The target is a CYTH domain-containing protein from Clostridia.

Target sequence: MKKTQIEIERKFIIEKPSLELLSTLDGYTESDIVQTYLSSEMRVTHRIRARSFRGVTVYTETKKTRVDKLSAIEEERKIDKVEYERLASLIAEGTRPIIKKRITLPYGDWLLEIDIYPEWTRTAILEVELASREEKPTFPDFIRVLTEVTGDKRYSNAGMSRAFPEEL

Starting minibinder: QFTPKERRIAKNVLKKLEDPFEEALAEAKKSSGSDSDDEDEIFDALFAIAEAFLEATGKSGLRDLVEAILREIFQ

Modelled complex:
Amino acid sequence: MKKTQIEIERKFIIEKPSLELLSTLDGYTESDIVQTYLSSEMRVTHRIRARSFRGVTVYTETKKTRVDKLSAIEEERKIDKVEYERLASLIAEGTRPIIKKRITLPYGDWLLEIDIYPEWTRTAILEVELASREEKPTFPDFIRVLTEVTGDKRYSNAGMSRAFPEEL
Amino acid sequence: QFTPKERRIAKNVLKKLEDPFEEALAEAKKSSGSDSDDEDEIFDALFAIAEAFLEATGKSGLRDLVEAILREIFQ
Repeated sequence: MKKTQIEIERKFIIEKPSLELLSTLDGYTESDIVQTYLSSEMRVTHRIRARSFRGVTVYTETKKTRVDKLSAIEEERKIDKVEYERLASLIAEGTRPIIKKRITLPYGDWLLEIDIYPEWTRTAILEVELASREEKPTFPDFIRVLTEVTGDKRYSNAGMSRAFPEEL
Repeated sequence: QFTPKERRIAKNVLKKLEDPFEEALAEAKKSSGSDSDDEDEIFDALFAIAEAFLEATGKSGLRDLVEAILREIFQ
């Protein structure tokens, strides 16, 4: 099955929250993610992902076409392990896989996605999907925003696969 | 029909339900013992999970939107 949708999001560098605290909150889930970037055309990122949670692994292939600073068109399909391994051998030159833990928390009508990278010990990335470019999300008090990095290619996962930024 | 905010909320609901959906699909595969799945049975199982979640979270007003999005995935 294949899914195409428009993604509008904001992205923030936050202080890394207490995982112990987060794990007590209703609707908390976590997964381990490996993302591998493949060669692609300008303004298009082509990636595969292995996402693991509670002993289950799901493999997906995504083509993401950037529309503007906040929005992209995503085309995504589920793939099996054989196809995942085949595509993984086509990793783009000059990149390395991105490894991260993703925490997902509902907060009112928002969904907070917090990515924790082994390269960083004090900070994490928070992403939230928006209904429009003008929407301003609100966050619970345990989220300490350091700076917004929406549209900053240095903090896109594709950009980080080429050059992982120093921790703030 | 549905506002952009309602569409974002529905999308967030479905994103939150990805793991329960995958767990349900894995269980269905084990119990069926066959290589082919009945798409209608799979859809009904996933939508039942979504309906329960919408009711538990006070979002029953998004039922028709969530159903429509889920049906597009199965098309």

All structures and effects on binding described here were computed, so they are plausible estimates and not measurements.

## Variant 1: positions 5 and 74

Mutating binder Lys5 to Gln and Phe74 to Ile was predicted to weaken binding greatly. Lys5, on helix 1, had only grazed target Asp109 and Ala131, while Phe74, on helix 3, had rested against target Met1. The variant could not be placed reliably. Losing a positive charge near Asp109 may have mattered, but so might losing the aromatic ring. The starting design remained the incumbent.

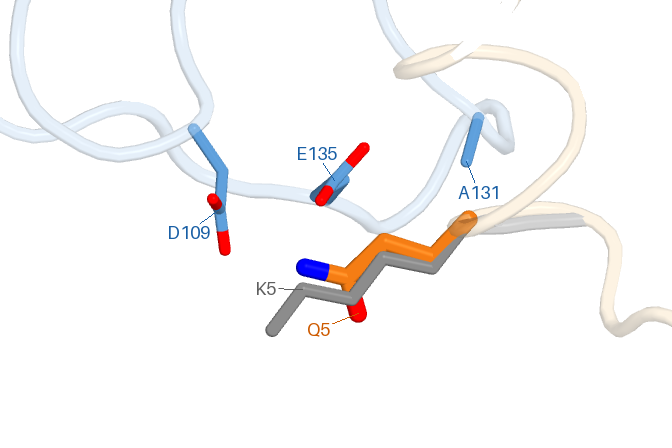
Lys5 to Gln, overlaid on the earlier pose, with the old side chain gray, the new one orange, and target Asp109, Ala131 and Glu135 blue. Only one of the repeated predictions is pictured each time, with dashes for its possible hydrogen bonds; a bond that most other predictions lack is treated as absent in the text.

## Variant 2: positions 16 and 19

With Lys16 to Gln and Asp19 to Phe, both on binder helix 1, the modelled interface deteriorated sharply. Lys16 had hydrogen-bonded to target Thr29 and the Gly27 backbone and lain against Thr104 and Pro106. Asp19 had formed a salt bridge with target Arg51 and touched target Phe53. No dependable pose emerged, perhaps because glutamine has less reach than lysine and phenylalanine cannot form a salt bridge.

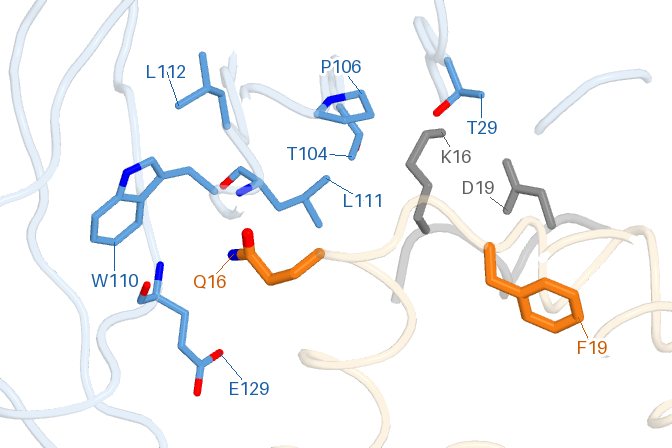
Lys16 to Gln and Asp19 to Phe, overlaid on the earlier pose, with target Thr29, Thr104 and Pro106.

## Variant 3: positions 8, 52 and 53

The binder mutations Arg8 to Gln, Ala52 to Arg and Phe53 to Ile were together predicted to strengthen binding. Gln8 stayed against target Leu130 and Ala131 and added Glu129, but gave up the arginine's contacts with Asp109, Trp110 and Glu135. Binder Lys5 now formed salt bridges with target Asp109 and Glu135, possibly compensating, although binder Lys11 lost its hydrogen bond to the target Ile6 backbone.

On helix 2, two previously unengaged positions reached the target: Arg52 paired with target Asp26, and Ile53 met target Pro106. No single mutation could be credited, and all three were carried into the new incumbent.

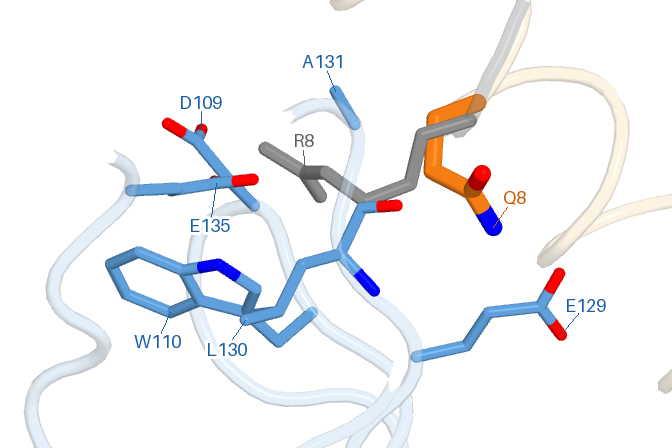
Arg8 to Gln, with target Asp109, Trp110, Glu129, Leu130, Ala131 and Glu135.

## Variant 4: positions 9 and 59

The modelled interaction got weaker with binder Ile9 to Val and Lys59 to His. The smaller valine still touched target Asp109. On helix 3, His59 replaced the lysine's salt bridge to that aspartate with a hydrogen bond, and both it and binder Thr57 met target Gly108. These added contacts may have been poor compensation for a charge pair, though the trimmed side chain at 9 could also have contributed.

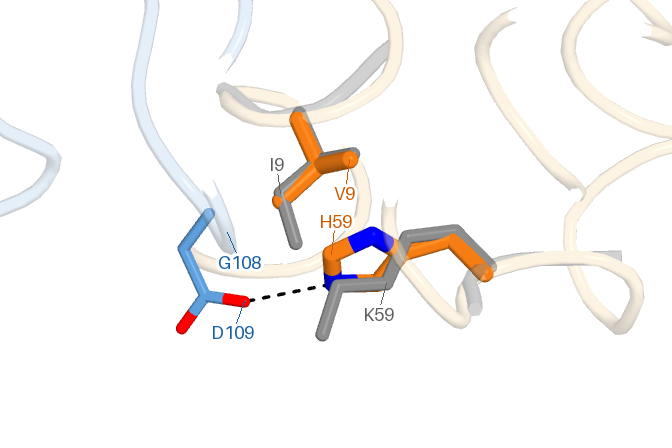
Lys59 to His and Ile9 to Val, with target Gly108 and Asp109.

## Variant 5: positions 11, 19 and 59

Changing binder Lys11 to Glu, Asp19 to Gly and Lys59 to Gly was expected to hurt badly. The original residues had formed salt bridges with target Glu129, Arg51 and Asp109, respectively, and the variant had no convincing placement. Besides removing those pairs, it probably set an acid against Glu129, and glycines tend to destabilize helices.

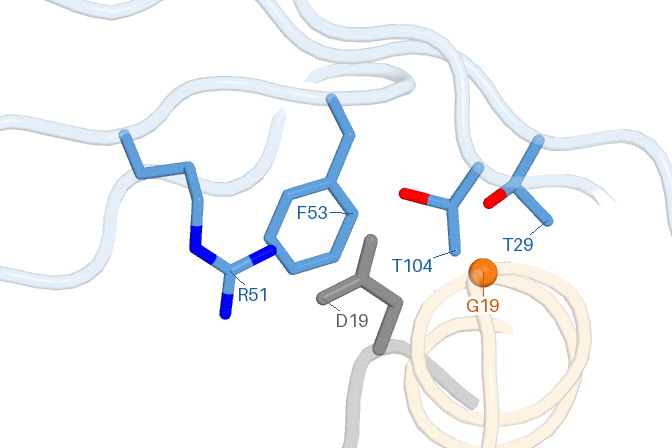
Asp19 to Gly, overlaid on the earlier pose, with target Thr29, Arg51 and Phe53.

## Variant 6: positions 16 and 26

With Lys16 to Arg and Ala26 to Gln on binder helix 1, the modelled interface improved. Arg16 kept the lysine's packing against target Pro106 and Leu111 but lost its hydrogen bonds to Gly27, Thr29 and Thr104. Gln26 only brushed target Gly55 and Val56.

Binder Lys11 gained packing against target Glu129. Meanwhile, binder Lys15 lost its salt bridge to target Glu113, and binder Ile53 and Lys59 lost packing against target Pro106 and Asp109, respectively. These changes, mostly losses, do not explain the gain. Both mutations were carried forward in the new incumbent.

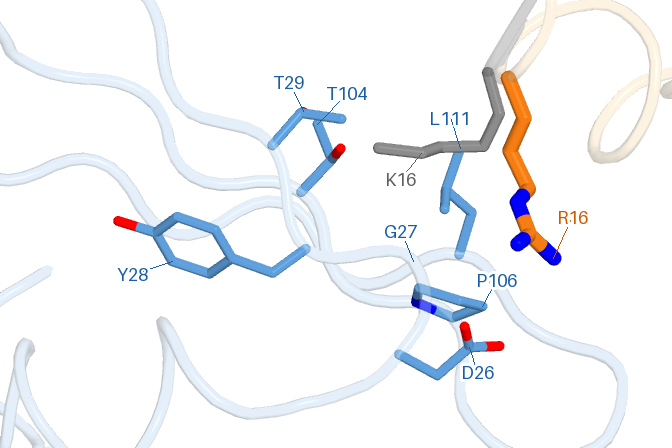
Lys16 to Arg, with target Gly27, Thr29, Thr104, Pro106 and Leu111.

## Variant 7: positions 19 and 49

Binder Asp19 to Pro with Ile49 to Lys was predicted to weaken binding severely. Pro19 still touched target Phe53 but could not pair with Arg51, and neighbouring contacts shifted, with binder Pro20 meeting that ring and Glu22 leaving it. Position 49, on helix 2, had no lasting target contact in either form. The missing salt bridge is a plausible cause, and consecutive prolines may also have strained helix 1.

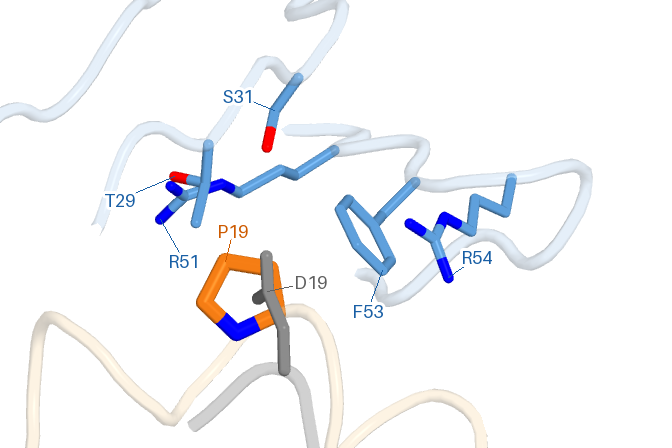
Asp19 to Pro, with target Arg51, Phe53 and Arg54.

## Variant 8: positions 11, 59 and 73

Binder Lys11 to Leu, Lys59 to Leu and Ile73 to Asp made the modelled interaction far weaker, leaving no trustworthy pose. Lys11 had hydrogen-bonded to target Gln5 and paired with Glu129, while Lys59 had paired with target Asp109. Leucine can do neither job, which suggests that these acidic sites need more than hydrocarbon. Ile73 had no stable target contact in the incumbent.

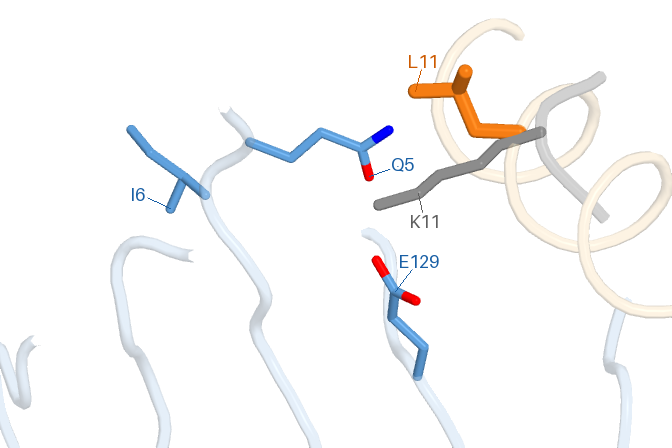
Lys11 to Leu, overlaid on the earlier pose, with target Gln5, Ile6 and Glu129.

## Variant 9: positions 16, 22 and 23

Three aromatic mutations on binder helix 1, Arg16 to Phe, Glu22 to Tyr and Glu23 to Phe, were expected to hurt considerably. All the rings found partners on the target: Phe16 lay against Gly27, Thr29, Pro106 and Leu111, Tyr22 hydrogen-bonded to Lys78, and Phe23 met Phe53, Arg54 and Val56. However, the salt bridges from Glu22 to target Lys78 and from Glu23 to target Arg54 were gone. Broader packing apparently could not replace complementary charge.

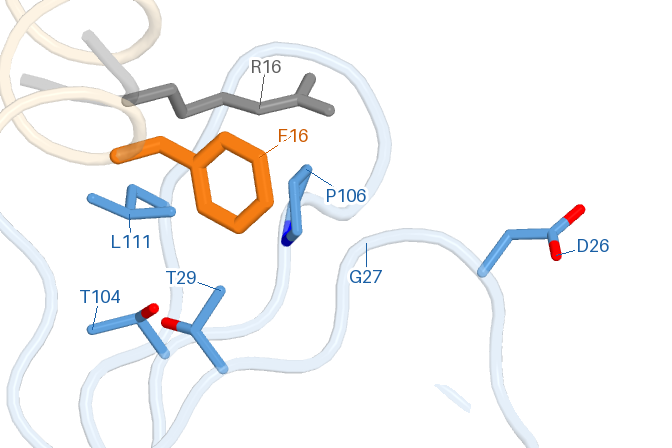
Arg16 to Phe, with target Gly27, Thr29, Pro106 and Leu111.

## Variant 10: positions 15, 16 and 25

The modelled interface deteriorated greatly with binder Lys15 to His, Arg16 to Lys and Leu25 to Phe, and the binder's placement became uncertain. Lys15 had lain against target Leu111 and paired with Glu129, a role that the shorter, mostly neutral histidine would probably fill poorly. Lysine at 16 had been accommodated in earlier incumbents, and Leu25 had only skimmed target Lys78, but neither change can be excluded as a cause.

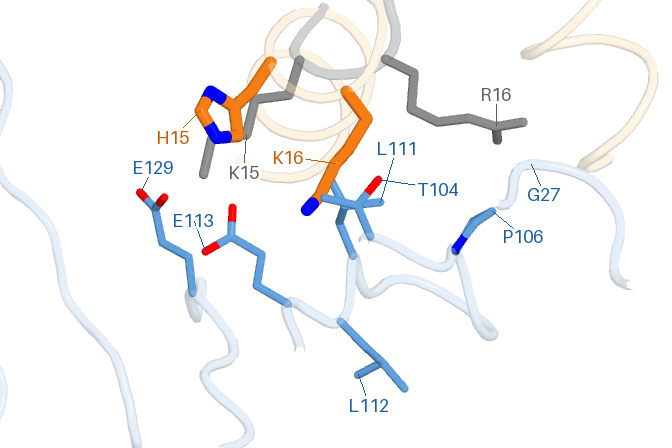
Arg16 to Lys and Lys15 to His, overlaid on the earlier pose, with target Pro106, Leu111 and Glu129.

## Variant 11: positions 9 and 49

Combining binder Ile9 to Val with Ile49 to Lys was predicted to weaken binding substantially. The contacts do not account for this: Val9 still touched target Asp109, and position 49 remained unengaged. A charge at 49 might disturb the binder's own helix packing, but valine at 9 had also appeared in an earlier setback.

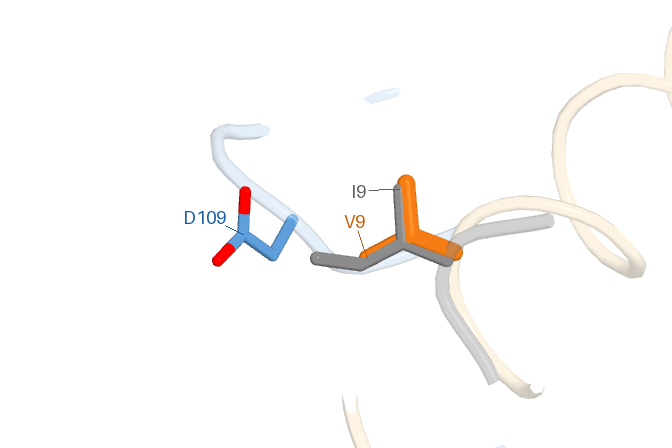
Ile9 to Val, with target Asp109.

## Variant 12: positions 19 and 74

With binder Asp19 to Pro and Phe74 to Leu, the modelled interaction became much weaker. Position 19 lost its salt bridge to target Arg51, binder Glu23 lost its own to target Arg54, and binder Glu22 came away from target Phe53. Leu74 made only glancing contact with target Met1. The disturbance around the proline seems the likelier explanation.

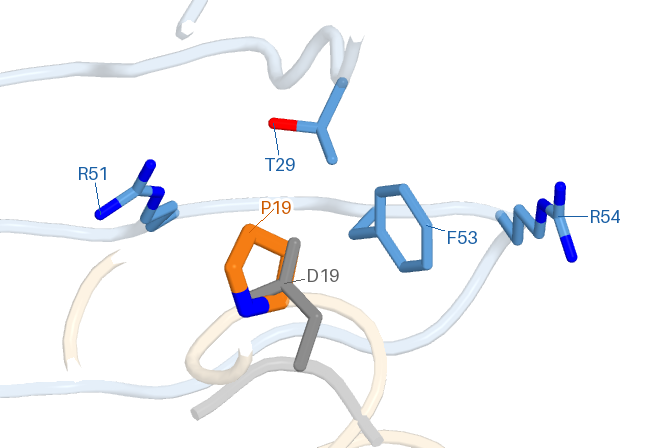
Asp19 to Pro, with target Thr29, Arg51, Phe53 and Arg54.

## Variant 13: positions 15, 16 and 23

Binder Lys15 to Arg, Arg16 to Lys and Glu23 to Asp were expected to hurt severely. Every charge was conserved, yet no reliable pose was found. In the incumbent, Lys15 had paired with target Glu129, Arg16 had covered target Pro106 and Leu111, and Glu23 had paired with target Arg54. Side-chain length and shape presumably mattered at one or more of these sites.

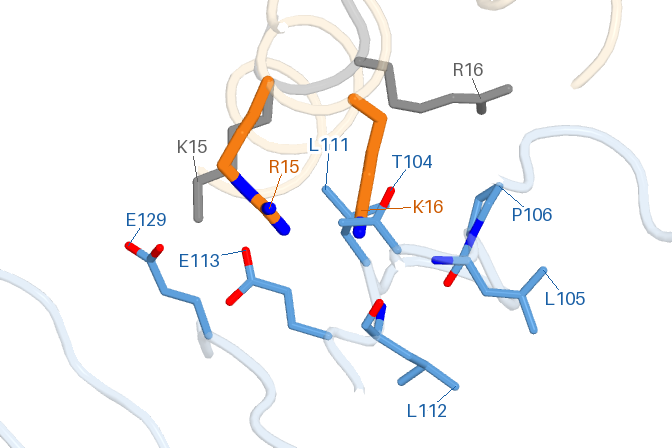
Arg16 to Lys and Lys15 to Arg, overlaid on the earlier pose, with target Pro106, Leu111, Glu113 and Glu129.

## Variant 14: positions 1 and 19

Mutating binder Gln1 to Gly and Asp19 to Pro caused a steep deterioration of the modelled interface. Neither residue at the N-terminus engaged the target consistently, which points toward the proline. Again the salt bridge to target Arg51 disappeared, and binder Glu22 lost contact with target Phe53.

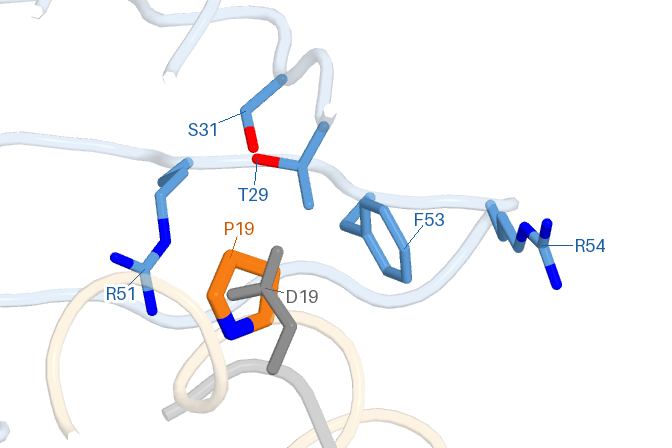
Asp19 to Pro, with target Ser31, Arg51, Phe53 and Arg54.

## Variant 15: positions 4 and 39

Binder Pro4 to Ile with Glu39 to Lys was predicted to weaken binding greatly. Ile4, early in helix 1, settled against target Ala131, which the proline had scarcely reached. Position 39, on helix 2, stayed out of the interface. Farther along helix 1, Glu22 left target Phe53 while Glu23 gained packing against target Arg54 and Val56. These modest shifts do not explain so large an effect.

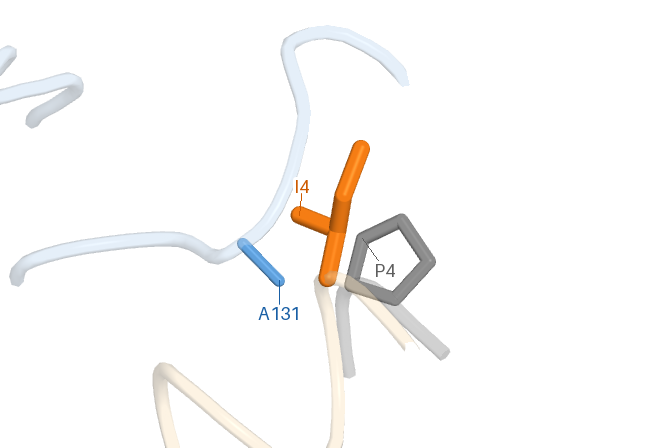
Pro4 to Ile, with target Ala131.

## Variant 16: positions 19 and 43

The modelled interaction got far weaker with binder Asp19 to Pro and Phe43 to His, and the complex had no well-defined arrangement. Proline again removed the acidic partner of target Arg51. Phe43, on helix 2, had made no persistent target contact, so any added cost from histidine may have arisen within the binder's fold.

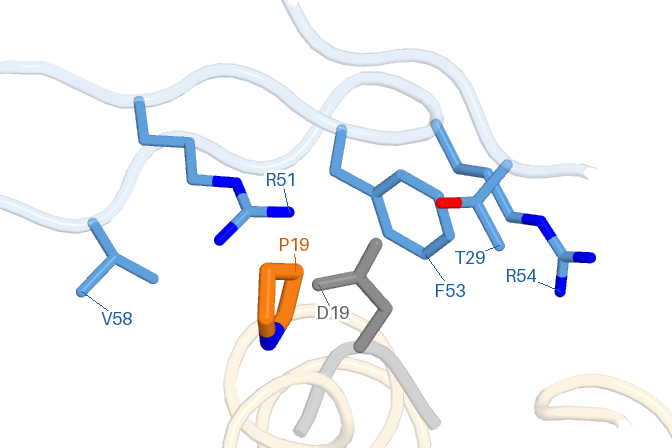
Asp19 to Pro, overlaid on the earlier pose, with target Arg51, Phe53 and Val58.

## Variant 17: positions 19 and 59

Binder Asp19 to Pro with Lys59 to His was expected to hurt, though less than the other Pro19 variants. The salt bridge to target Arg51 was lost, and the one to target Asp109 became a hydrogen bond. This time binder Glu22 kept its contact with target Phe53 while Glu23 lost it, but whether that softened the effect is unclear.

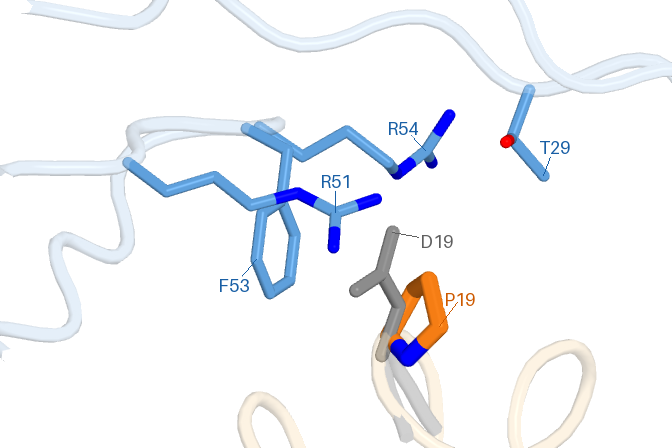
Asp19 to Pro, with target Thr29, Arg51, Phe53 and Arg54.

## Variant 18: positions 4, 15 and 19

With binder Pro4 to Tyr, Lys15 to Tyr and Asp19 to Thr, the modelled interface deteriorated drastically, and no credible pose remained. Pro4 had hardly touched target Ala131, whereas Lys15 and Asp19 had paired with target Glu129 and Arg51. Neutralizing both charges, one helical turn apart, probably deprived helix 1 of important anchors.

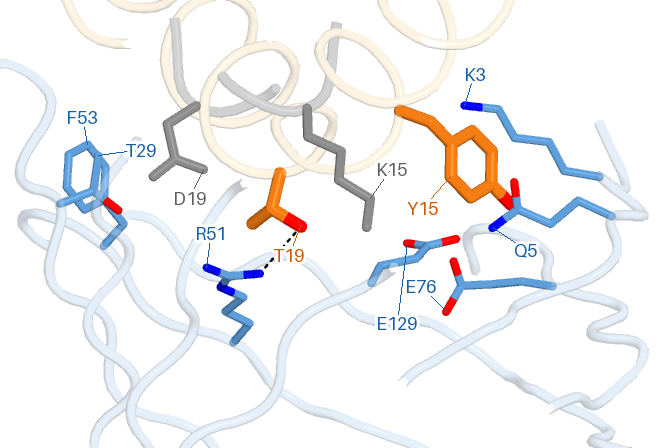
Lys15 to Tyr and Asp19 to Thr, overlaid on the earlier pose, with target Arg51, Phe53 and Glu129.

## The resulting design and what the target favors

Variant 6 was the best overall and was predicted to bind far better than the starting design. It carried Arg8 to Gln, Lys16 to Arg, Ala26 to Gln, Ala52 to Arg and Phe53 to Ile, and its interface was modelled with confidence.

Final sequence: QFTPKERQIAKNVLKRLEDPFEEALQEAKKSSGSDSDDEDEIFDALFAIAERILEATGKSGLRDLVEAILREIFQ

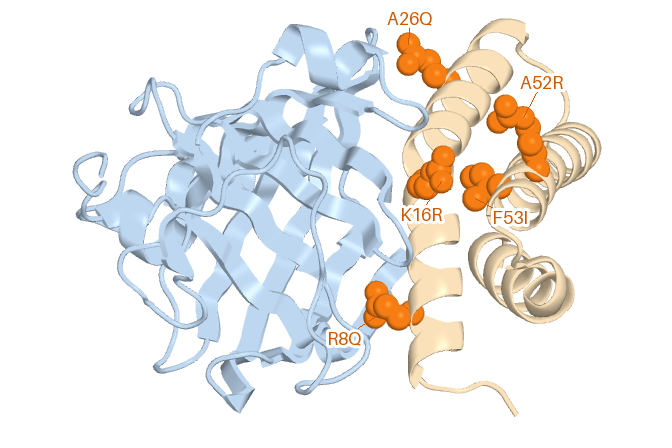
The final complex, with the target pale blue, the binder pale orange and side chains that differ from the start as orange spheres.

The predictions favored a binder whose helix 1 matches two oppositely charged patches on the target. The acidic patch called for lysines, with binder Lys5 and helix 3's Lys59 pairing with target Asp109, and binder Lys11 and Lys15 with target Glu129. The basic patch called for acids, with binder Asp19, Glu22 and Glu23 pairing with target Arg51, Lys78 and Arg54 while gathering around target Phe53.

Other binder residues filled out the surface. Gln8 lay along target residues 129 to 131, Ile9 rested against target Asp109, Asn12 hydrogen-bonded to that aspartate's backbone, and the long Arg16 side chain covered target Pro106 and Leu111.

Because mutations always came in groups, preferences at individual positions remain inferences. The clearest was to keep Asp19, since every variant replacing it was predicted to bind more weakly. The predictions also disfavored trading salt bridges for aromatic or aliphatic packing, and warned against assuming that charge-preserving swaps or mutations outside the interface are harmless. Extra contacts alone were a poor guide: the salt bridge from binder Lys15 to target Glu113 returned repeatedly in variants expected to hurt. The favored design kept well-matched charges at both patches at once.